The target is a TlpA family protein disulfide reductase: MTYRFLRCTGLILTIVLLTACGRSGNGEASTPTPAVAPAATAQSAPAPKDHPRLRVQTLDGKDWDLAQQRGKWVLVNYWATWCGPCLQEMPELSAMAAMRQHIVVIGLAYDEAEPTELRAFLAQHPVTYPIARVSVYSPPEDFGVPRTLPTSWLIGPDGRVVRKYSSQVTARMLDDDIAAHGGPKAG

The starting design is a 92-residue minibinder: SEEVDEFLMERYQELEELFQRYLNGEISSKEAQKEMEEIFDTLEPVAEQGNEEKVEEFYEELAEEYKEKDAFIYGQIRYHFRRFRKKMRARR

Predicted starting complex, target first:
Amino acid sequence: MTYRFLRCTGLILTIVLLTACGRSGNGEASTPTPAVAPAATAQSAPAPKDHPRLRVQTLDGKDWDLAQQRGKWVLVNYWATWCGPCLQEMPELSAMAAMRQHIVVIGLAYDEAEPTELRAFLAQHPVTYPIARVSVYSPPEDFGVPRTLPTSWLIGPDGRVVRKYSSQVTARMLDDDIAAHGGPKAG
Amino acid sequence: SEEVDEFLMERYQELEELFQRYLNGEISSKEAQKEMEEIFDTLEPVAEQGNEEKVEEFYEELAEEYKEKDAFIYGQIRYHFRRFRKKMRARR
């Protein structure tokens, strides 16, 4: 039995806009049952809008802290092993991380894969920048849940969010945005 | 049975309605997580009564429907499906 066929037959009936009175999520769900943020540290309050916090443990066991990246432009990249467009951008992100001394990249694996599975995947899809697992159930609060993947955030040297990308990122997009916000111009 | 099929269809529709409320911004991701967990939890007794394959199909179809629609929803479905399979193996 396929639920998609039954859904199609039910579709004729459902233009009824029942519900409306959803509640805005006002953060009443403090962290009772869900796993706390992966890896690391209690980020106990919702982020400031402009200065997100991020403290994670990379797959090689090192602590990585966004606050320690001041003075650099940081690309925070949400991705997953099941995300084709994410895999397509990885070579360009690796090249940027390796060749742009003013840019730091951190990959946040928004994926239920276990660490061993993720390491095996990356052996077949290598990158030059650190990867950290994030909890699909309780992702980092200051970056929220992704609607699409890949999703990336460009953070300026002062820790401010400069831009969110809801699609693949290219070196040109990054270089242009960095230059437009007072950073080094593309060579 | 027909009763199981009807129960699962109703749960699938409840999840679709829940996900639509989330996508429309009517509830938060945390509220959606709590509500979907309650619905997914109702599938375990059904699987234990000899319907494990039907419940696996439920998860597979739900995941396929949302795979390209929303990363949070898809990630939650995959998380709960992995949890479900672990629980079914542990019954041995």

The site has two parts. Binder helices 2 and 4 meet target loops that offer aromatic W82 and Y137, acidic E112 and the stretch from V145 to L149. Binder helices 1 and 3 meet the target's N-terminal segment around Y3. All structures and binding effects here are computed, and none is an experimental finding. Each mutant is made from, and compared with, the best design so far, called the incumbent.

## Mutant 1

Problem: What does M9E, in helix 1, do to binding?

Solution: Predicted binding stays about the same. Methionine rests against target L6, whereas glutamate finds no lasting partner, so that hydrophobic contact appears dispensable. The starting design remains the incumbent.

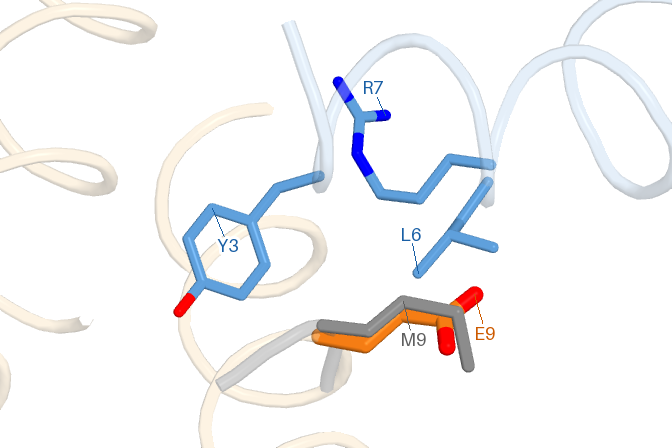
M9E near target Y3, L6 and R7, with the old side chain gray, the new one orange and target residues blue. Dashes in these pictures mark polar contacts in a single prediction; the text goes by what most predictions agree on, which may be fewer bonds.

## Mutant 2

Problem: How does L23M+E65A+G75V+Y79R, spanning helices 1, 3 and 4, fare?

Solution: It is predicted to boost binding and becomes the incumbent. Binder G75 only grazes target V136, but valine nestles against target W82, Y110 and V136, plausibly filling a hydrophobic gap. Binder R79 keeps tyrosine's contact with target Y137, while binder M23 and A65 hardly reach the target. With four changes together, none can claim the credit.

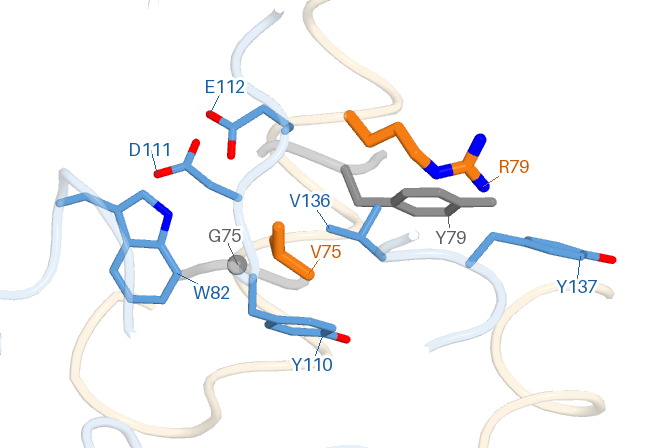
G75V and Y79R with target W82, Y110, V136 and Y137.

## Mutant 3

Problem: What happens when Q76N shortens an amide side chain in helix 4?

Solution: The change is computed to be favorable and is kept. Glutamine hydrogen-bonds to the backbone of target V136, while asparagine only brushes target Y110 and V136 in this model. These contacts do not explain the gain.

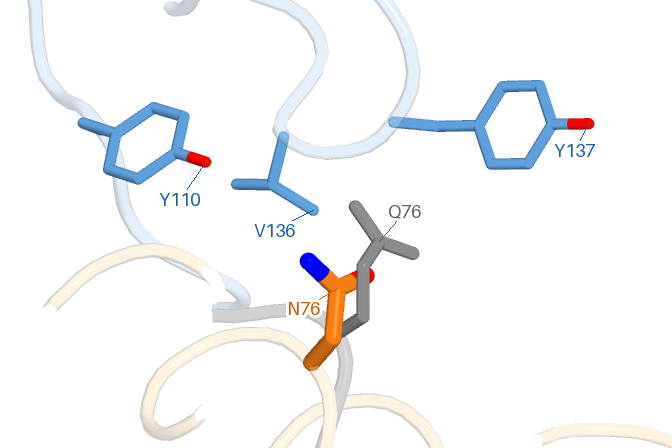
Q76N beside target Y110, V136 and Y137.

## Mutant 4

Problem: Does it matter if A65E restores a glutamate in helix 3?

Solution: The computed effect is neutral, and the incumbent stays. Neither side chain holds a steady contact with the target here.

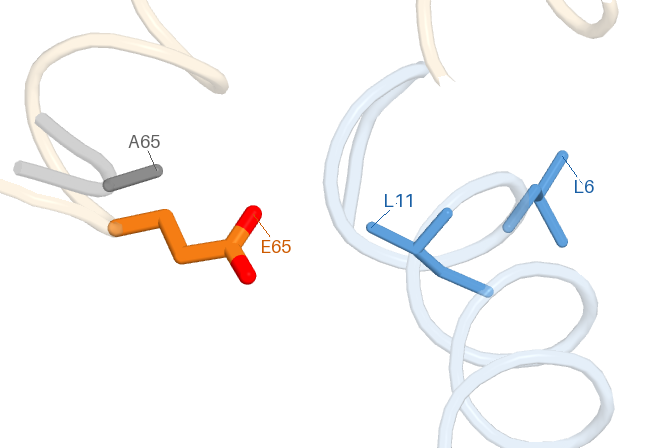
A65E with target L6 and L11.

## Mutant 5

Problem: What follows from D5S+Y74E, in helices 1 and 4?

Solution: Binding is predicted to change little, so neither is kept. Serine gives up aspartate's salt bridge to target R4, while glutamate lies against target W82 much as tyrosine does. Both positions seem tolerant, although opposing effects could cancel.

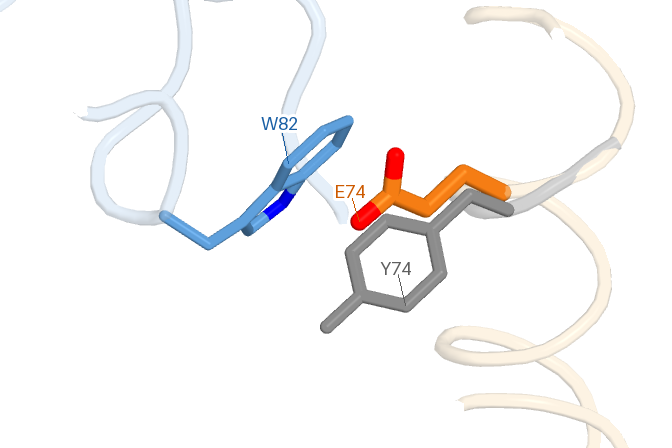
Y74E beside target W82, with the old binder laid onto the new pose.

## Mutant 6

Problem: And if D5E lengthens the helix 1 acid instead?

Solution: This is computed to be neutral, leaving the incumbent in place. Either acid pairs with target R4, and an added salt bridge from binder E57 to that arginine brings no evident benefit.

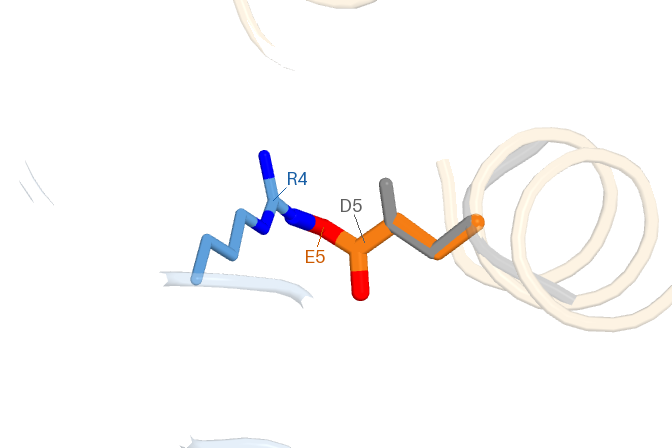
D5E beside target R4, with the old binder overlaid on the new pose.

## Mutant 7

Problem: How does K54I, trading charge for hydrophobicity in helix 3, affect binding?

Solution: The prediction is essentially unchanged, and lysine stays. Lysine skims target M1, whereas isoleucine settles against target F5 as the pose shifts. Extra packing on this segment apparently counts for little.

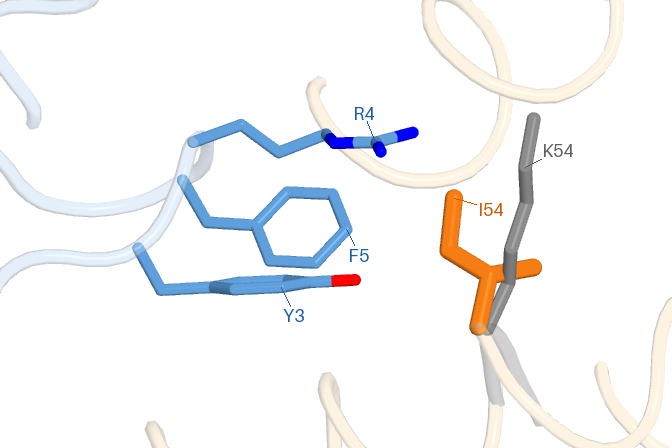
K54I with target Y3, R4 and F5, the old binder superimposed on the new pose.

## Mutant 8

Problem: What about E57D, also in helix 3?

Solution: Modelled binding holds level, and the change is not adopted. The shorter acid loses glutamate's contact with target M1, suggesting that this N-terminal contact is also expendable.

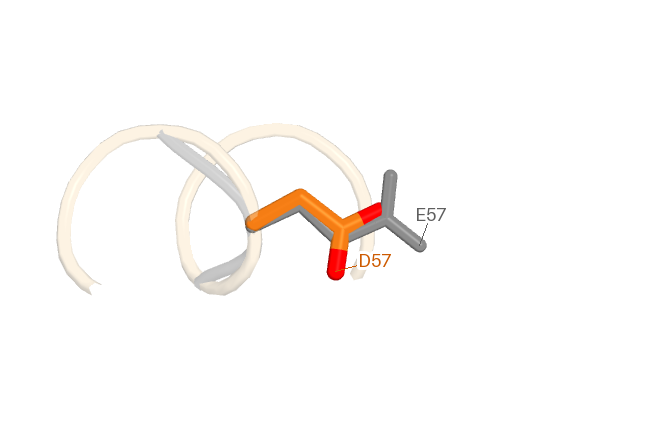
E57D, with the old binder laid onto the new pose.

## Mutant 9

Problem: What comes of removing a helix 4 charge with R78Q?

Solution: It is predicted to diminish binding, so arginine stays. Arginine lies against target W82 and E112 and forms a salt bridge with the latter, while glutamine scarcely reaches that acid. An aromatic ring beside a carboxylate probably suits a long, positive side chain that can engage both.

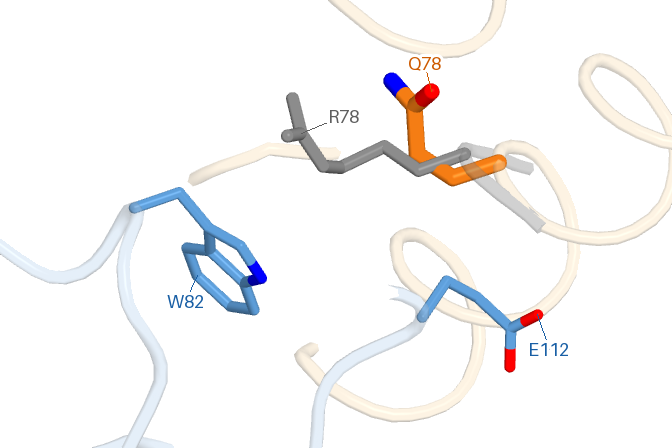
R78Q with target W82 and E112.

## Mutant 10

Problem: What if M23L+V75G restores two starting residues, in helices 1 and 4?

Solution: The pair is computed to be strongly unfavorable and is dropped. Binder position 23 loses a backbone hydrogen bond to target R147. Glycine gives up valine's packing against target W82, Y110, D111 and V136, retaining only a faint touch on the last. An emptied gap is a likely cause, though the two changes are not separated.

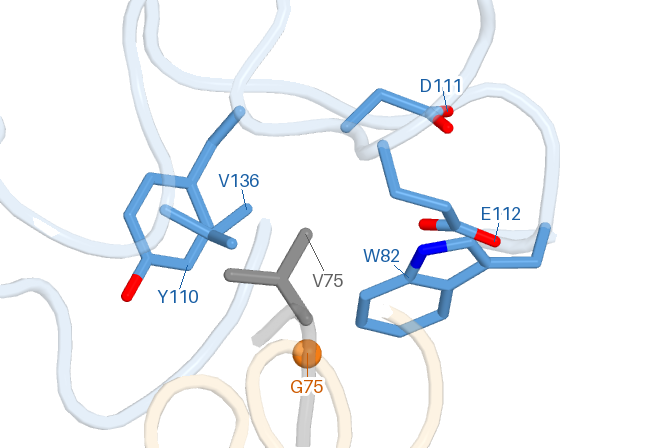
V75G among target W82, Y110, D111, E112 and V136.

## Mutant 11

Problem: How does D70G, in the loop before helix 4, turn out?

Solution: It is predicted to diminish binding sharply, and the incumbent stands. Aspartate makes only glancing contact with target R147 in the incumbent, and the mutant cannot be placed reliably, so contacts do not settle the cause. Glycine may loosen the loop that positions helix 4.

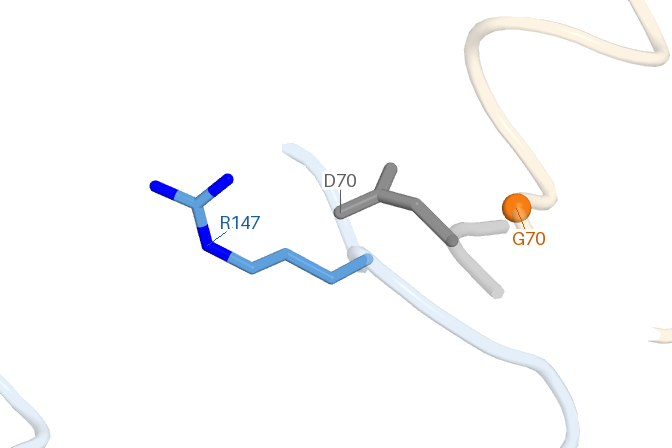
D70G near target R147.

## Mutant 12

Problem: What does Q33I, in helix 2, do?

Solution: A large boost to binding is predicted, making this the incumbent. Both residues lean on target Y137, but branched, nonpolar isoleucine may suit the ring better than a flexible amide does. The shifted pose also brings binder N76 against target V136 and binder R82 against target E112.

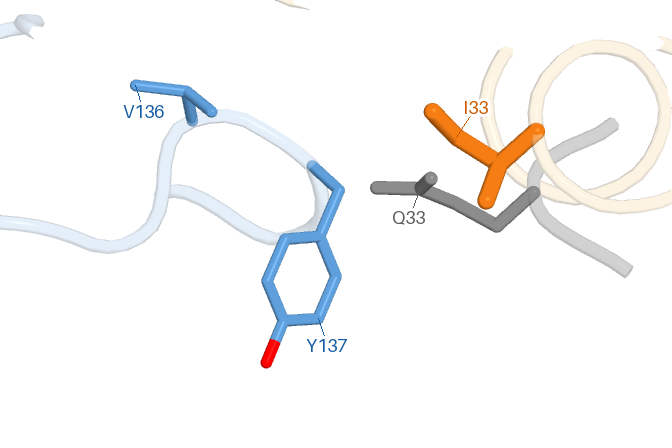
Q33I beside target V136 and Y137.

## Mutant 13

Problem: Where does M9A+F58W+F72L+N76E, across helices 1, 3 and 4, lead?

Solution: The set is computed to be highly unfavorable and is discarded. In the incumbent, binder N76 hydrogen-bonds to the backbone of target V136; glutamate bonds to target Y137 instead. Binder L72 keeps the contact with target V145 and adds target Y137, but binder V75 loses target Y110 and D111. Binder W58 gains target Y3, and position 9 has no steady partner either way. Disturbed packing along helix 4 is plausible, but no single change can be blamed.

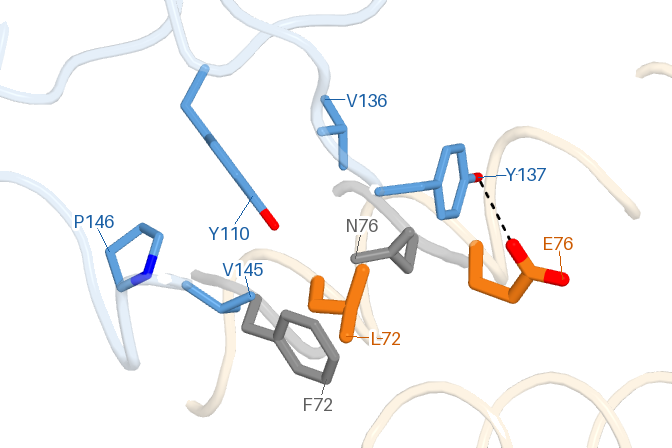
F72L and N76E with target Y110, V136, Y137 and V145.

## Mutant 14

Problem: What happens when F72W alone enlarges a helix 4 ring?

Solution: This is predicted to diminish binding greatly, so phenylalanine stays. Tryptophan retains target V145, reaches target Y110 and hydrogen-bonds to the backbone of target V136. Meanwhile, binder N76 loses both its bond and its packing there. The larger ring may displace a neighbor whose contacts matter more.

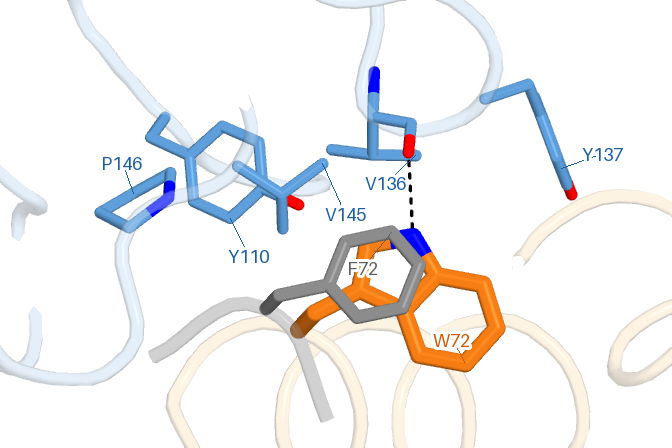
F72W among target Y110, V136, V145 and P146.

## Mutant 15

Problem: How does Y22F+A65E, in helices 1 and 3, compare?

Solution: It is computed to be favorable, and both changes carry forward. Tyrosine only brushes target S44 and V145, whereas phenylalanine rests on target R147. Binder E65 now meets target R4, and binder F72 gains a backbone hydrogen bond with target P146. The earlier neutrality of A65E hints that losing the hydroxyl helps the fit, but that comparison uses a different incumbent.

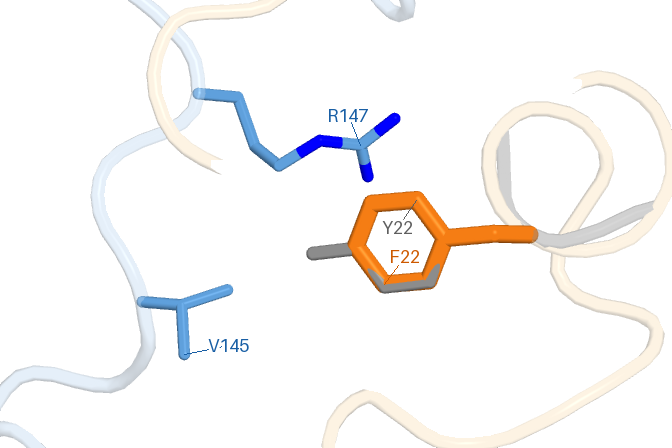
Y22F with target V145 and R147, the old binder overlaid on the new pose.

## Mutant 16

Problem: What is the effect of K69H+N76L, in helix 4 and the loop before it?

Solution: Together they are predicted to diminish binding steeply, and neither is kept. Histidine adds just a light touch on target R147, where lysine has no steady contact. Leucine still meets target Y137, but its side chain cannot hydrogen-bond to target V136, and binder F72 loses its backbone bond to target P146. The missing amide is a plausible, though unisolated, cause.

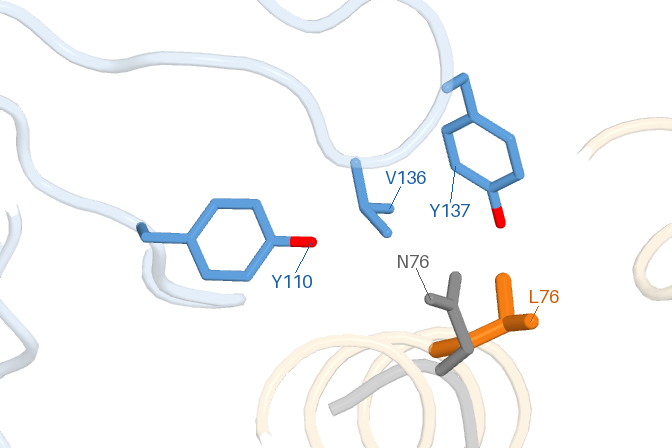
N76L beside target Y110, V136 and Y137.

## Mutant 17

Problem: What if Y12A+I33V+E64D+F72I shrinks one side chain in each helix?

Solution: The combination is computed to be very unfavorable, and the incumbent stays. Alanine loses tyrosine's contacts with target Y3 and R4. Binder I72 touches target Y110, V145 and R147 but lacks the backbone bond to target P146. Binder V33 still meets target Y137, and position 64 remains unengaged. The binder adopts a different pose, so the loss cannot be assigned to one change.

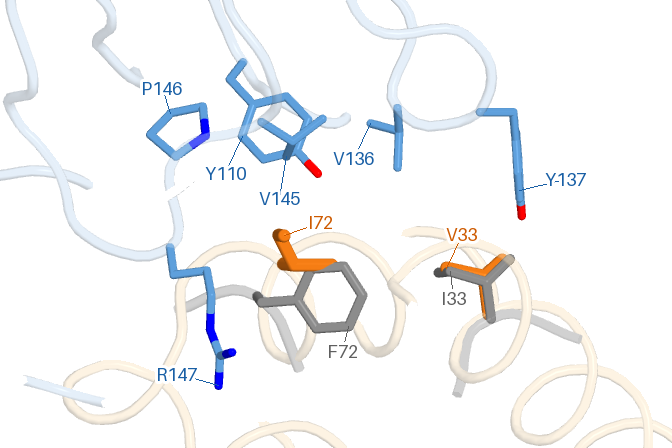
F72I and I33V with target Y110, Y137, V145, P146 and R147.

## What the target wants

The best design overall is mutant 15, which carries Y22F+L23M+Q33I+G75V+Q76N+Y79R and is predicted to bind far better than the start: SEEVDEFLMERYQELEELFQRFMNGEISSKEAIKEMEEIFDTLEPVAEQGNEEKVEEFYEELAEEYKEKDAFIYVNIRRHFRRFRKKMRARR

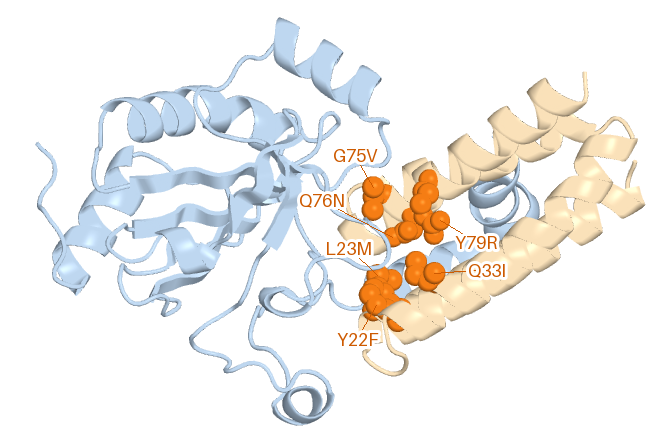
The final complex, with the target pale blue, the binder pale orange and side chains that differ from the start as orange spheres.

The predictions favor an interface carried by binder helix 4 and its neighbors against the target's loops. Single changes support isoleucine at 33 against target Y137, aspartate at 70 near target R147, phenylalanine at 72 against target V145, a short amide at 76 beside target V136, and arginine at 78 engaging target W82 and E112. Combined changes suggest a compact hydrophobic residue at 75, with phenylalanine at 22 and methionine at 23 near target R147.

Single changes facing the target's N-terminal segment make little predicted difference. The models disfavor glycine at 70, tryptophan at 72 and glutamine at 78. Less certainly, they also disfavor glycine at 75, aliphatic residues at 72, and glutamate or leucine at 76.